The target is a DUF3293 domain-containing protein from Deinococcus.

Target sequence: MTRRGPGPGPAPHRDPRHGDPLHGDPLRHAFLTTRYGTAAEPAWLSGRPGPGPGWAAGRWGIVTAWNPAGQQADSSSNAARQAELERRLRSLGRPFFPGHNGEGEWQEPTFIVRGLGPAELAGLGGDFGQAAVLHGSGTRAALLWLDGSQVTGAERRWLVSEPPQPA

Starting nanobody (VHH), numbered sequentially along the chain: QVQLVESGGGLVQPGGSLRLSCAASGFTLSNFHNYWVRQAPGKGPEWLSHMRGSDGNTKYTDSVKGRFTISRDNAKNTLYLQMNSLKPDDTAVYYCVAVRVGSQGVSYWGQGTQVTVSS

Backbone model:
Amino acid sequence: MTRRGPGPGPAPHRDPRHGDPLHGDPLRHAFLTTRYGTAAEPAWLSGRPGPGPGWAAGRWGIVTAWNPAGQQADSSSNAARQAELERRLRSLGRPFFPGHNGEGEWQEPTFIVRGLGPAELAGLGGDFGQAAVLHGSGTRAALLWLDGSQVTGAERRWLVSEPPQPA
Amino acid sequence: QVQLVESGGGLVQPGGSLRLSCAASGFTLSNFHNYWVRQAPGKGPEWLSHMRGSDGNTKYTDSVKGRFTISRDNAKNTLYLQMNSLKPDDTAVYYCVAVRVGSQGVSYWGQGTQVTVSS
């Protein structure tokens, strides 16, 4: 499940040769290669195990209400949605703290939440329009693709503190 | 207005080289993941090369690794694909794609440029 901004061109589809549902999709690849975590302890998804960030102890999830759609000049709406997400997290009573996804000028604020199961996290992410949420236990992570609150696919990876090396 | 414009495609003999360019306007390429994607006749699209926006880290699929090189000129806000040792199987429409990861995800696509490799 991917969204496209303006600009013409064919939509990427599955590569039929390998059964990978999103192999040819740059958006899927970008979600798998973006920087997660906090400024002090950034983290990346990897196909190989390695040392993980300290915040990734136990069960954890990353969720945000920040939407970078074509109405990005409407930053007060993003802030209001993020504040609503924060209120939801407070009512759940689980520990959470701020983080961000991405690098440079396009970073998004997130919350890193402890103690949610994957279905709970997917429900929360779906309520705030997320295309995917990241869930994990220790350094084992799953990028959960969403359609509303329903998980439609999962990409399992290791969460590591070092940027993945080029192939 | 956000725009990506590819150029540099054409007809080339096997073993030849081409350099594709992609000029971006309305946004800064280095704030996005940058990709070259191709679509050959009768096939689905396939990403070939990727450049991470902030640090310039690059990655290639096996079919082009060692033959194609992605690069970016930040001052010109332009992405390049140097294609060497071209094969008939490289015949495709080549697209420049910029991707920003967020809760909904955003991708910008160019119009594409045709590359034909044939005798």

All structures and outcomes here are computed predictions, with no binding measurements behind them.

## Variant 1: V101->M, Q104->H

With V101->M and Q104->H in CDR3, the variant is about level with the start. The starting binder has no reliable placement, whereas here M101 rests on target A30, F31 and T34. Binder H104 lies against target P68, A69 and G129 and hydrogen bonds to the backbone of G129 and A131. These contacts bring no clear advantage, and the start remains the incumbent.

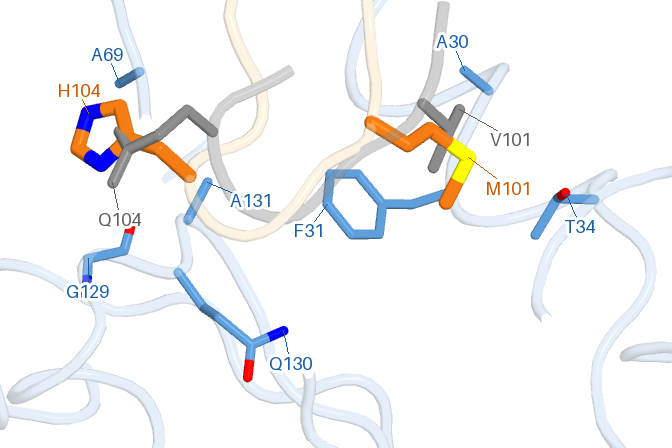
V101->M and Q104->H near target A30, F31, T34 and G129, with old side chains gray, new ones orange and target residues blue. These views use one predicted model apiece and draw its polar contacts as dashes; the discussion ignores those that don't recur across predictions.

## Variant 2: Q104->I

Q104->I alone is inferior by the score. It replaces a polar CDR3 amide with a branched hydrocarbon, but neither binder docks convincingly, so contacts cannot explain the decline.

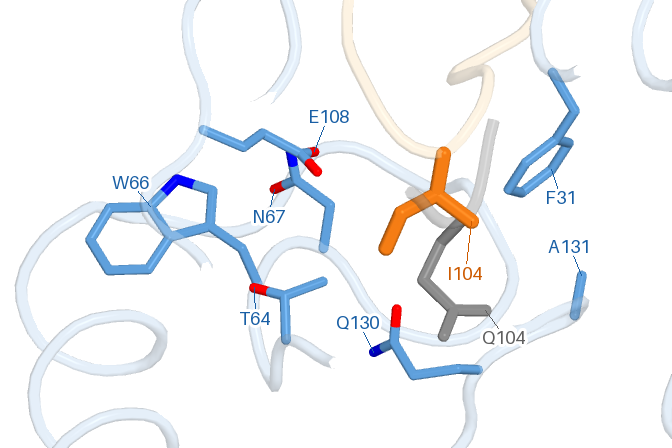
Q104->I near target W66, N67 and Q130, with the old binder laid onto the new pose.

## Variant 3: Y35->Q

The CDR1 substitution Y35->Q is also inferior to the start. An aromatic ring is lost, though with both poses uncertain, no specific contact can be blamed.

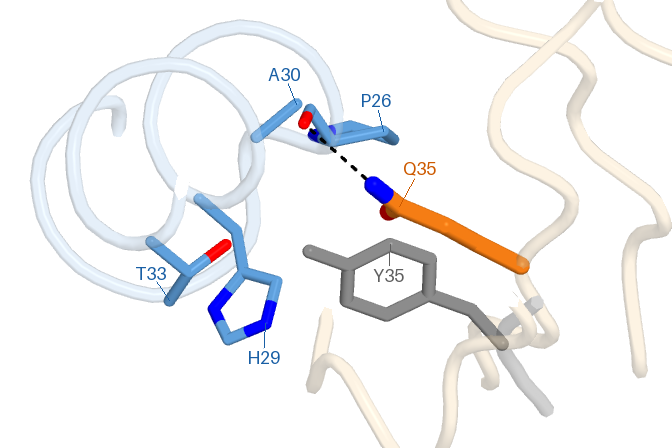
Y35->Q beside target P26, H29, A30 and T33.

## Variant 4: V101->L

V101->L is superior by the score and becomes the incumbent. The binder now takes a defined pose, with this CDR3 leucine against target A30, F31 and T34. A hydrocarbon slightly larger than valine probably fills this mostly nonpolar patch better. Methionine reaches the same residues in variant 1, but its effect there is confounded with Q104->H.

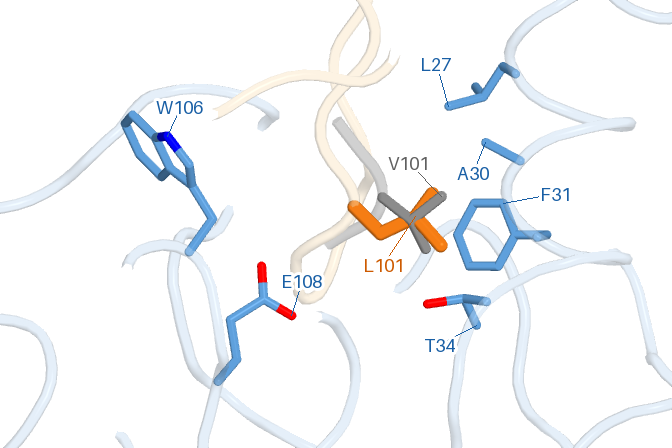
V101->L among target L27, A30, F31 and T34.

## Variant 5: V106->I

V106->I leaves the score essentially unchanged and is not kept. In CDR3, valine grazes target L27 and G70, while isoleucine settles against target Q72. Binder Q104 also loses its packing on target P68, so one contact may offset the other.

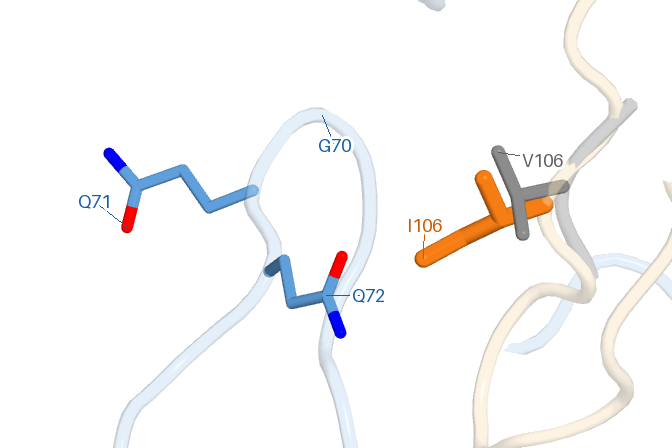
V106->I beside target G70, Q71 and Q72.

## Variant 6: N31->I, F32->D

Together, N31->I and F32->D in CDR1 are far inferior by the score. In the incumbent, the backbone of binder N31 hydrogen bonds to target W106, which binder F32 also brushes. The variant cannot be placed reliably. A charge beside the tryptophan may be unfavorable, but either substitution could be responsible.

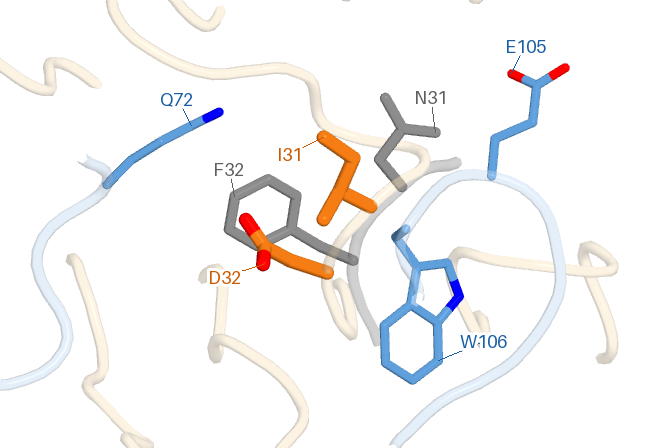
N31->I and F32->D near target Q72, E105 and W106.

## Variant 7: H50->V, G105->S

H50->V in CDR2 with G105->S in CDR3 is superior by a wide margin, and both join L101 in the incumbent. Binder position 50 only skims target H29 before and after. Binder G105 has glancing contact with target L27 and F31, whereas serine packs against F31.

The pose also shifts. Binder R100 gains packing on target P68 and A69, and binder K65 hydrogen bonds to the backbone of target A167. Lost are the salt bridge from binder R52 to target E103, the backbone hydrogen bond from binder G102 to target E108, and the packing of binder Q104 on target P68. A small side chain at 105 may seat CDR3 better, but neither substitution is tested alone.

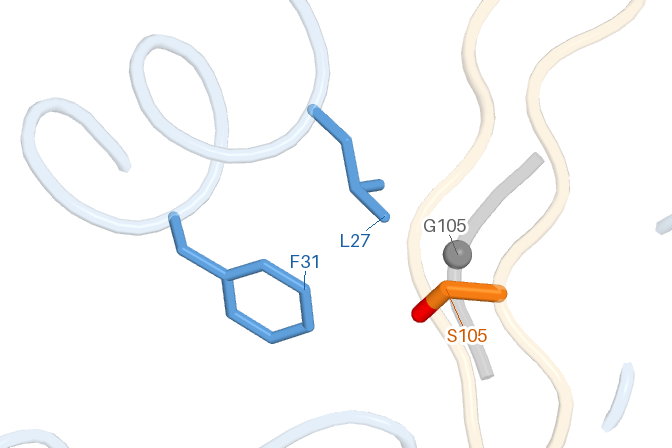
G105->S beside target L27 and F31.

## Variant 8: R52->Y

By the score, R52->Y in CDR2 is far inferior. The arginine only just reaches target E103, yet with tyrosine the binder has no dependable pose. So light a contact hardly explains the drop, though a positive charge near the glutamate may matter even without a salt bridge.

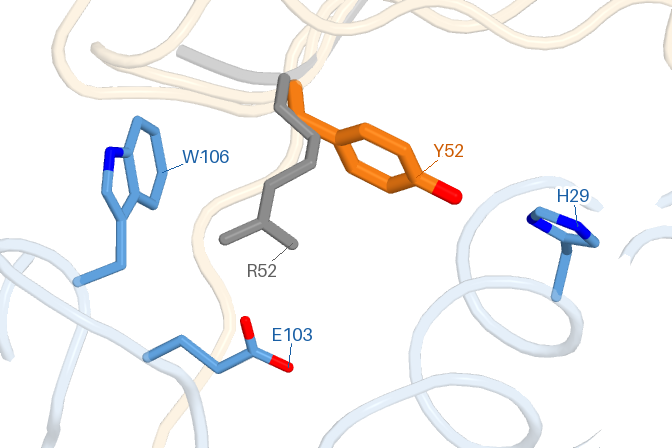
R52->Y near target H29, E103 and W106, with the variant laid onto the earlier design's pose.

## Variant 9: N31->D, R100->I

The variant carrying N31->D and R100->I is far inferior to the incumbent. Before the change, binder N31 in CDR1 grazes target W106, and binder R100 in CDR3 lies across target P68, A69 and W106. Afterward the placement is uncertain. Isoleucine may be too short to span that surface, although the new aspartate could also be at fault.

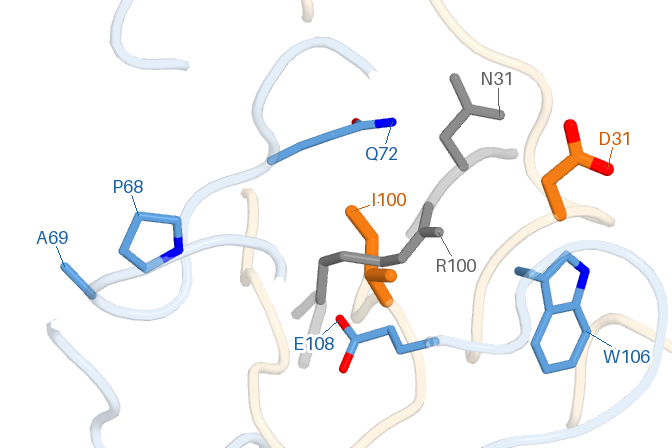
N31->D and R100->I near target P68, A69 and W106.

## Variant 10: L101->I, Y108->W

L101->I with Y108->W, both in CDR3, roughly ties with the incumbent, which stays. Isoleucine keeps leucine's contacts with target A30, F31 and T34, suggesting that the patch accepts either isomer. Binder Y108 brushes target G70, while tryptophan rests on target A69. Binder R52 regains its salt bridge to target E103 and binder Q104 packs against target N67, without evident net benefit.

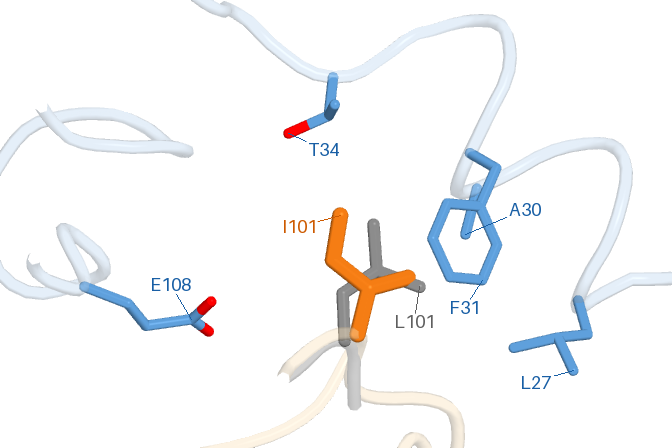
L101->I among target L27, A30, F31 and T34.

## Variant 11: S30->A, S107->P

Combining S30->A in CDR1 with S107->P in CDR3 is inferior by the score. Binder position 30 stays at the edge of target W106. Proline at 107 meets target L27, where serine has no consistent partner. The pose moves, bringing binder R52 onto target W106 but breaking the contacts of binder S54, K65 and R100 with target W106, A167 and P68, respectively. Proline's rigid backbone may drive this rearrangement, though its effect is not isolated.

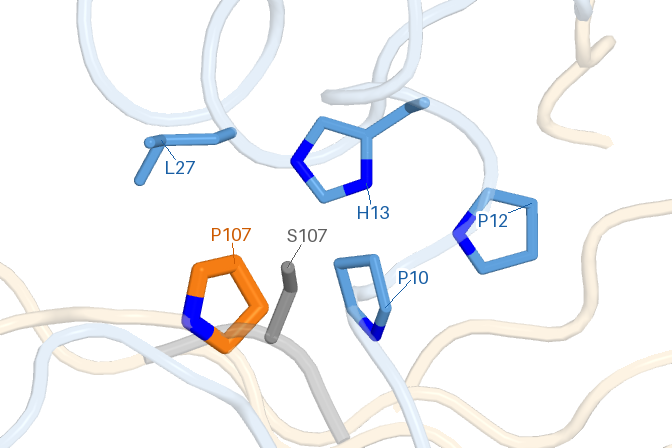
S107->P near target P10, P12, H13 and L27.

## Variant 12: H33->Q, S103->A

H33->Q with S103->A is superior by the score, and both are carried forward. In CDR1, glutamine packs against target W106 as histidine does. In CDR3, alanine gives up serine's side-chain hydrogen bonds to the backbone of target A65 and W66. It retains the backbone pairing with target W66 and Q130, and extends its packing from T64 and A65 to W66. The hydroxyl therefore seems dispensable.

Elsewhere, binder R52 hydrogen bonds to target T33 and replaces binder S54 against target W106. The gain could come from either substitution.

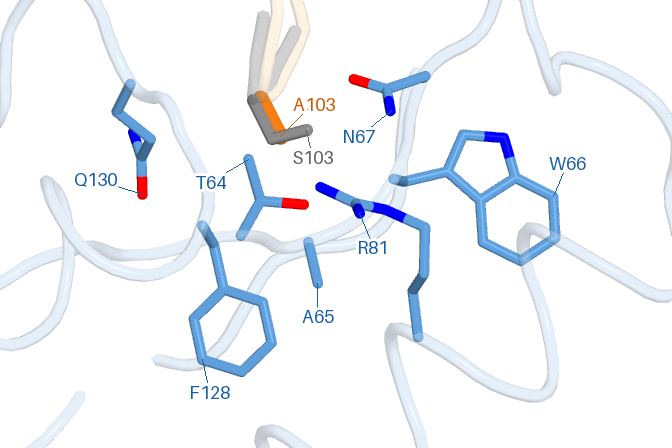
S103->A among target T64, A65, W66 and Q130.

## Variant 13: S30->K, L101->F

S30->K plus L101->F is inferior by a large margin. Binder position 30 remains peripheral, with serine grazing target E105 and lysine grazing E105 and W106. Phenylalanine keeps leucine's partners, target A30, F31 and T34, and adds target N101. Binder S105 gains target L27, but binder A103 loses target T64 and binder P45 loses target H13. The ring may be too bulky for CDR3 to sit well, although the lysine could contribute.

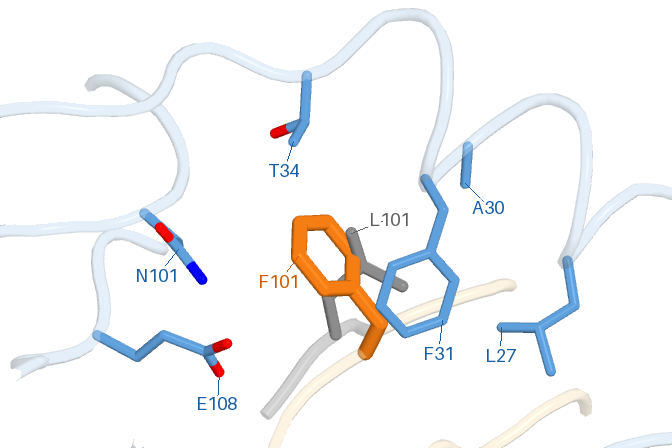
L101->F among target A30, F31, T34 and N101.

## Variant 14: Y35->K, L101->D

With Y35->K and L101->D, the variant is far inferior by the score. In the incumbent, binder Y35 packs against target P26 and H29 and hydrogen bonds to H29 and the backbone of P26 and A30. Binder L101 covers target A30, F31 and T34. With both replaced, no credible pose remains. Burying charges at these sites is plausibly costly, but their separate effects are unknown.

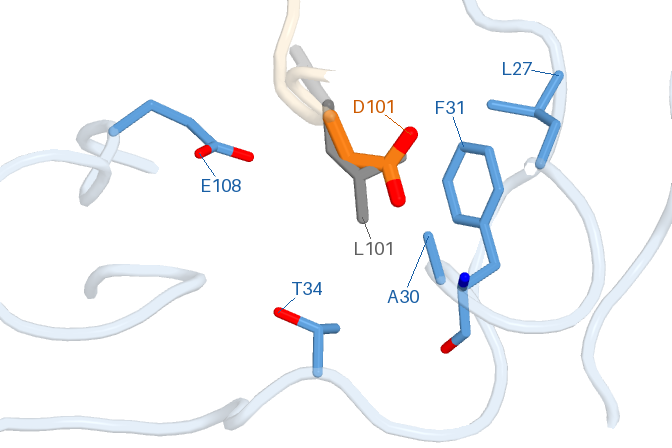
L101->D near target A30, F31 and T34, with the variant laid onto the earlier design's pose.

## Variant 15: Q33->R

Q33->R in CDR1 is superior by the score and takes over as the incumbent. Glutamine lies against target W106, while arginine instead rests on target A30 and hydrogen bonds to target T33. Binder R52 exchanges its own bond to T33 for the salt bridge with target E103. The backbone of binder A103 gains a hydrogen bond to target N67, and binder P45 loses target H13. The longer donor at 33 may satisfy T33 and free R52 for the glutamate.

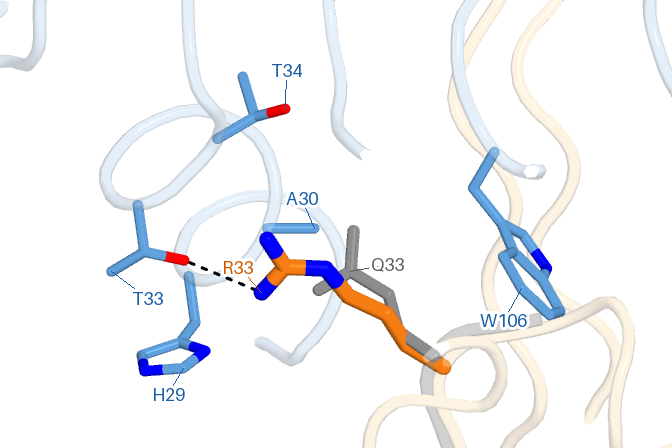
Q33->R near target A30, T33 and W106.

## The resulting design

Variant 15 is the best overall, far superior to the start by the score and with a confidently predicted interface. It carries H33->R (by way of Q), H50->V, V101->L, S103->A and G105->S.

Final sequence: QVQLVESGGGLVQPGGSLRLSCAASGFTLSNFRNYWVRQAPGKGPEWLSVMRGSDGNTKYTDSVKGRFTISRDNAKNTLYLQMNSLKPDDTAVYYCVAVRLGAQSVSYWGQGTQVTVSS

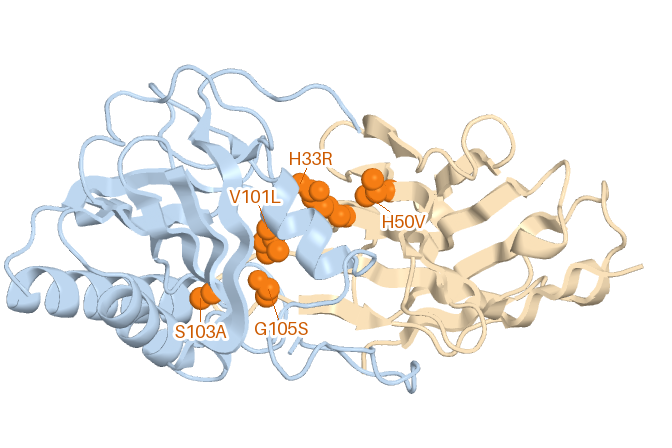
The whole final complex, with the target pale blue, the binder pale orange and side chains that differ from the start as orange spheres.

The predictions favor a binder that covers the target's helical residues from P26 to T33 with nonpolar packing and a few hydrogen bonds. Binder position 101 suits a medium-sized aliphatic residue against target A30, F31 and T34: leucine helps on its own, and isoleucine appears tolerated. Arginine at binder 33, reaching target A30 and T33, is the other individually supported choice. Binder Y35 supplies a ring and a hydroxyl for target P26 and H29, and binder V37, V97, V99 and W109 also gather around P26, though those four are untested.

Along the target's T64 to A69 loop, the models favor a small residue at binder 103, whose backbone pairs with target W66 and Q130. They also retain binder Q104 against target N67, and the long binder R100 across target P68, A69 and W106. Elsewhere they favor a positive charge at binder 52 facing target E103, and a small side chain at binder 105 on target F31. Support for A103, S105 and V50 comes only from paired substitutions.

For predicted binding, the single changes to avoid are tyrosine at binder 52 and, at least in the starting design, glutamine at 35 or isoleucine at 104. Paired variants also caution against charge at 35 or 101, an aromatic ring at 101, proline at 107, and replacing N31, F32 or R100.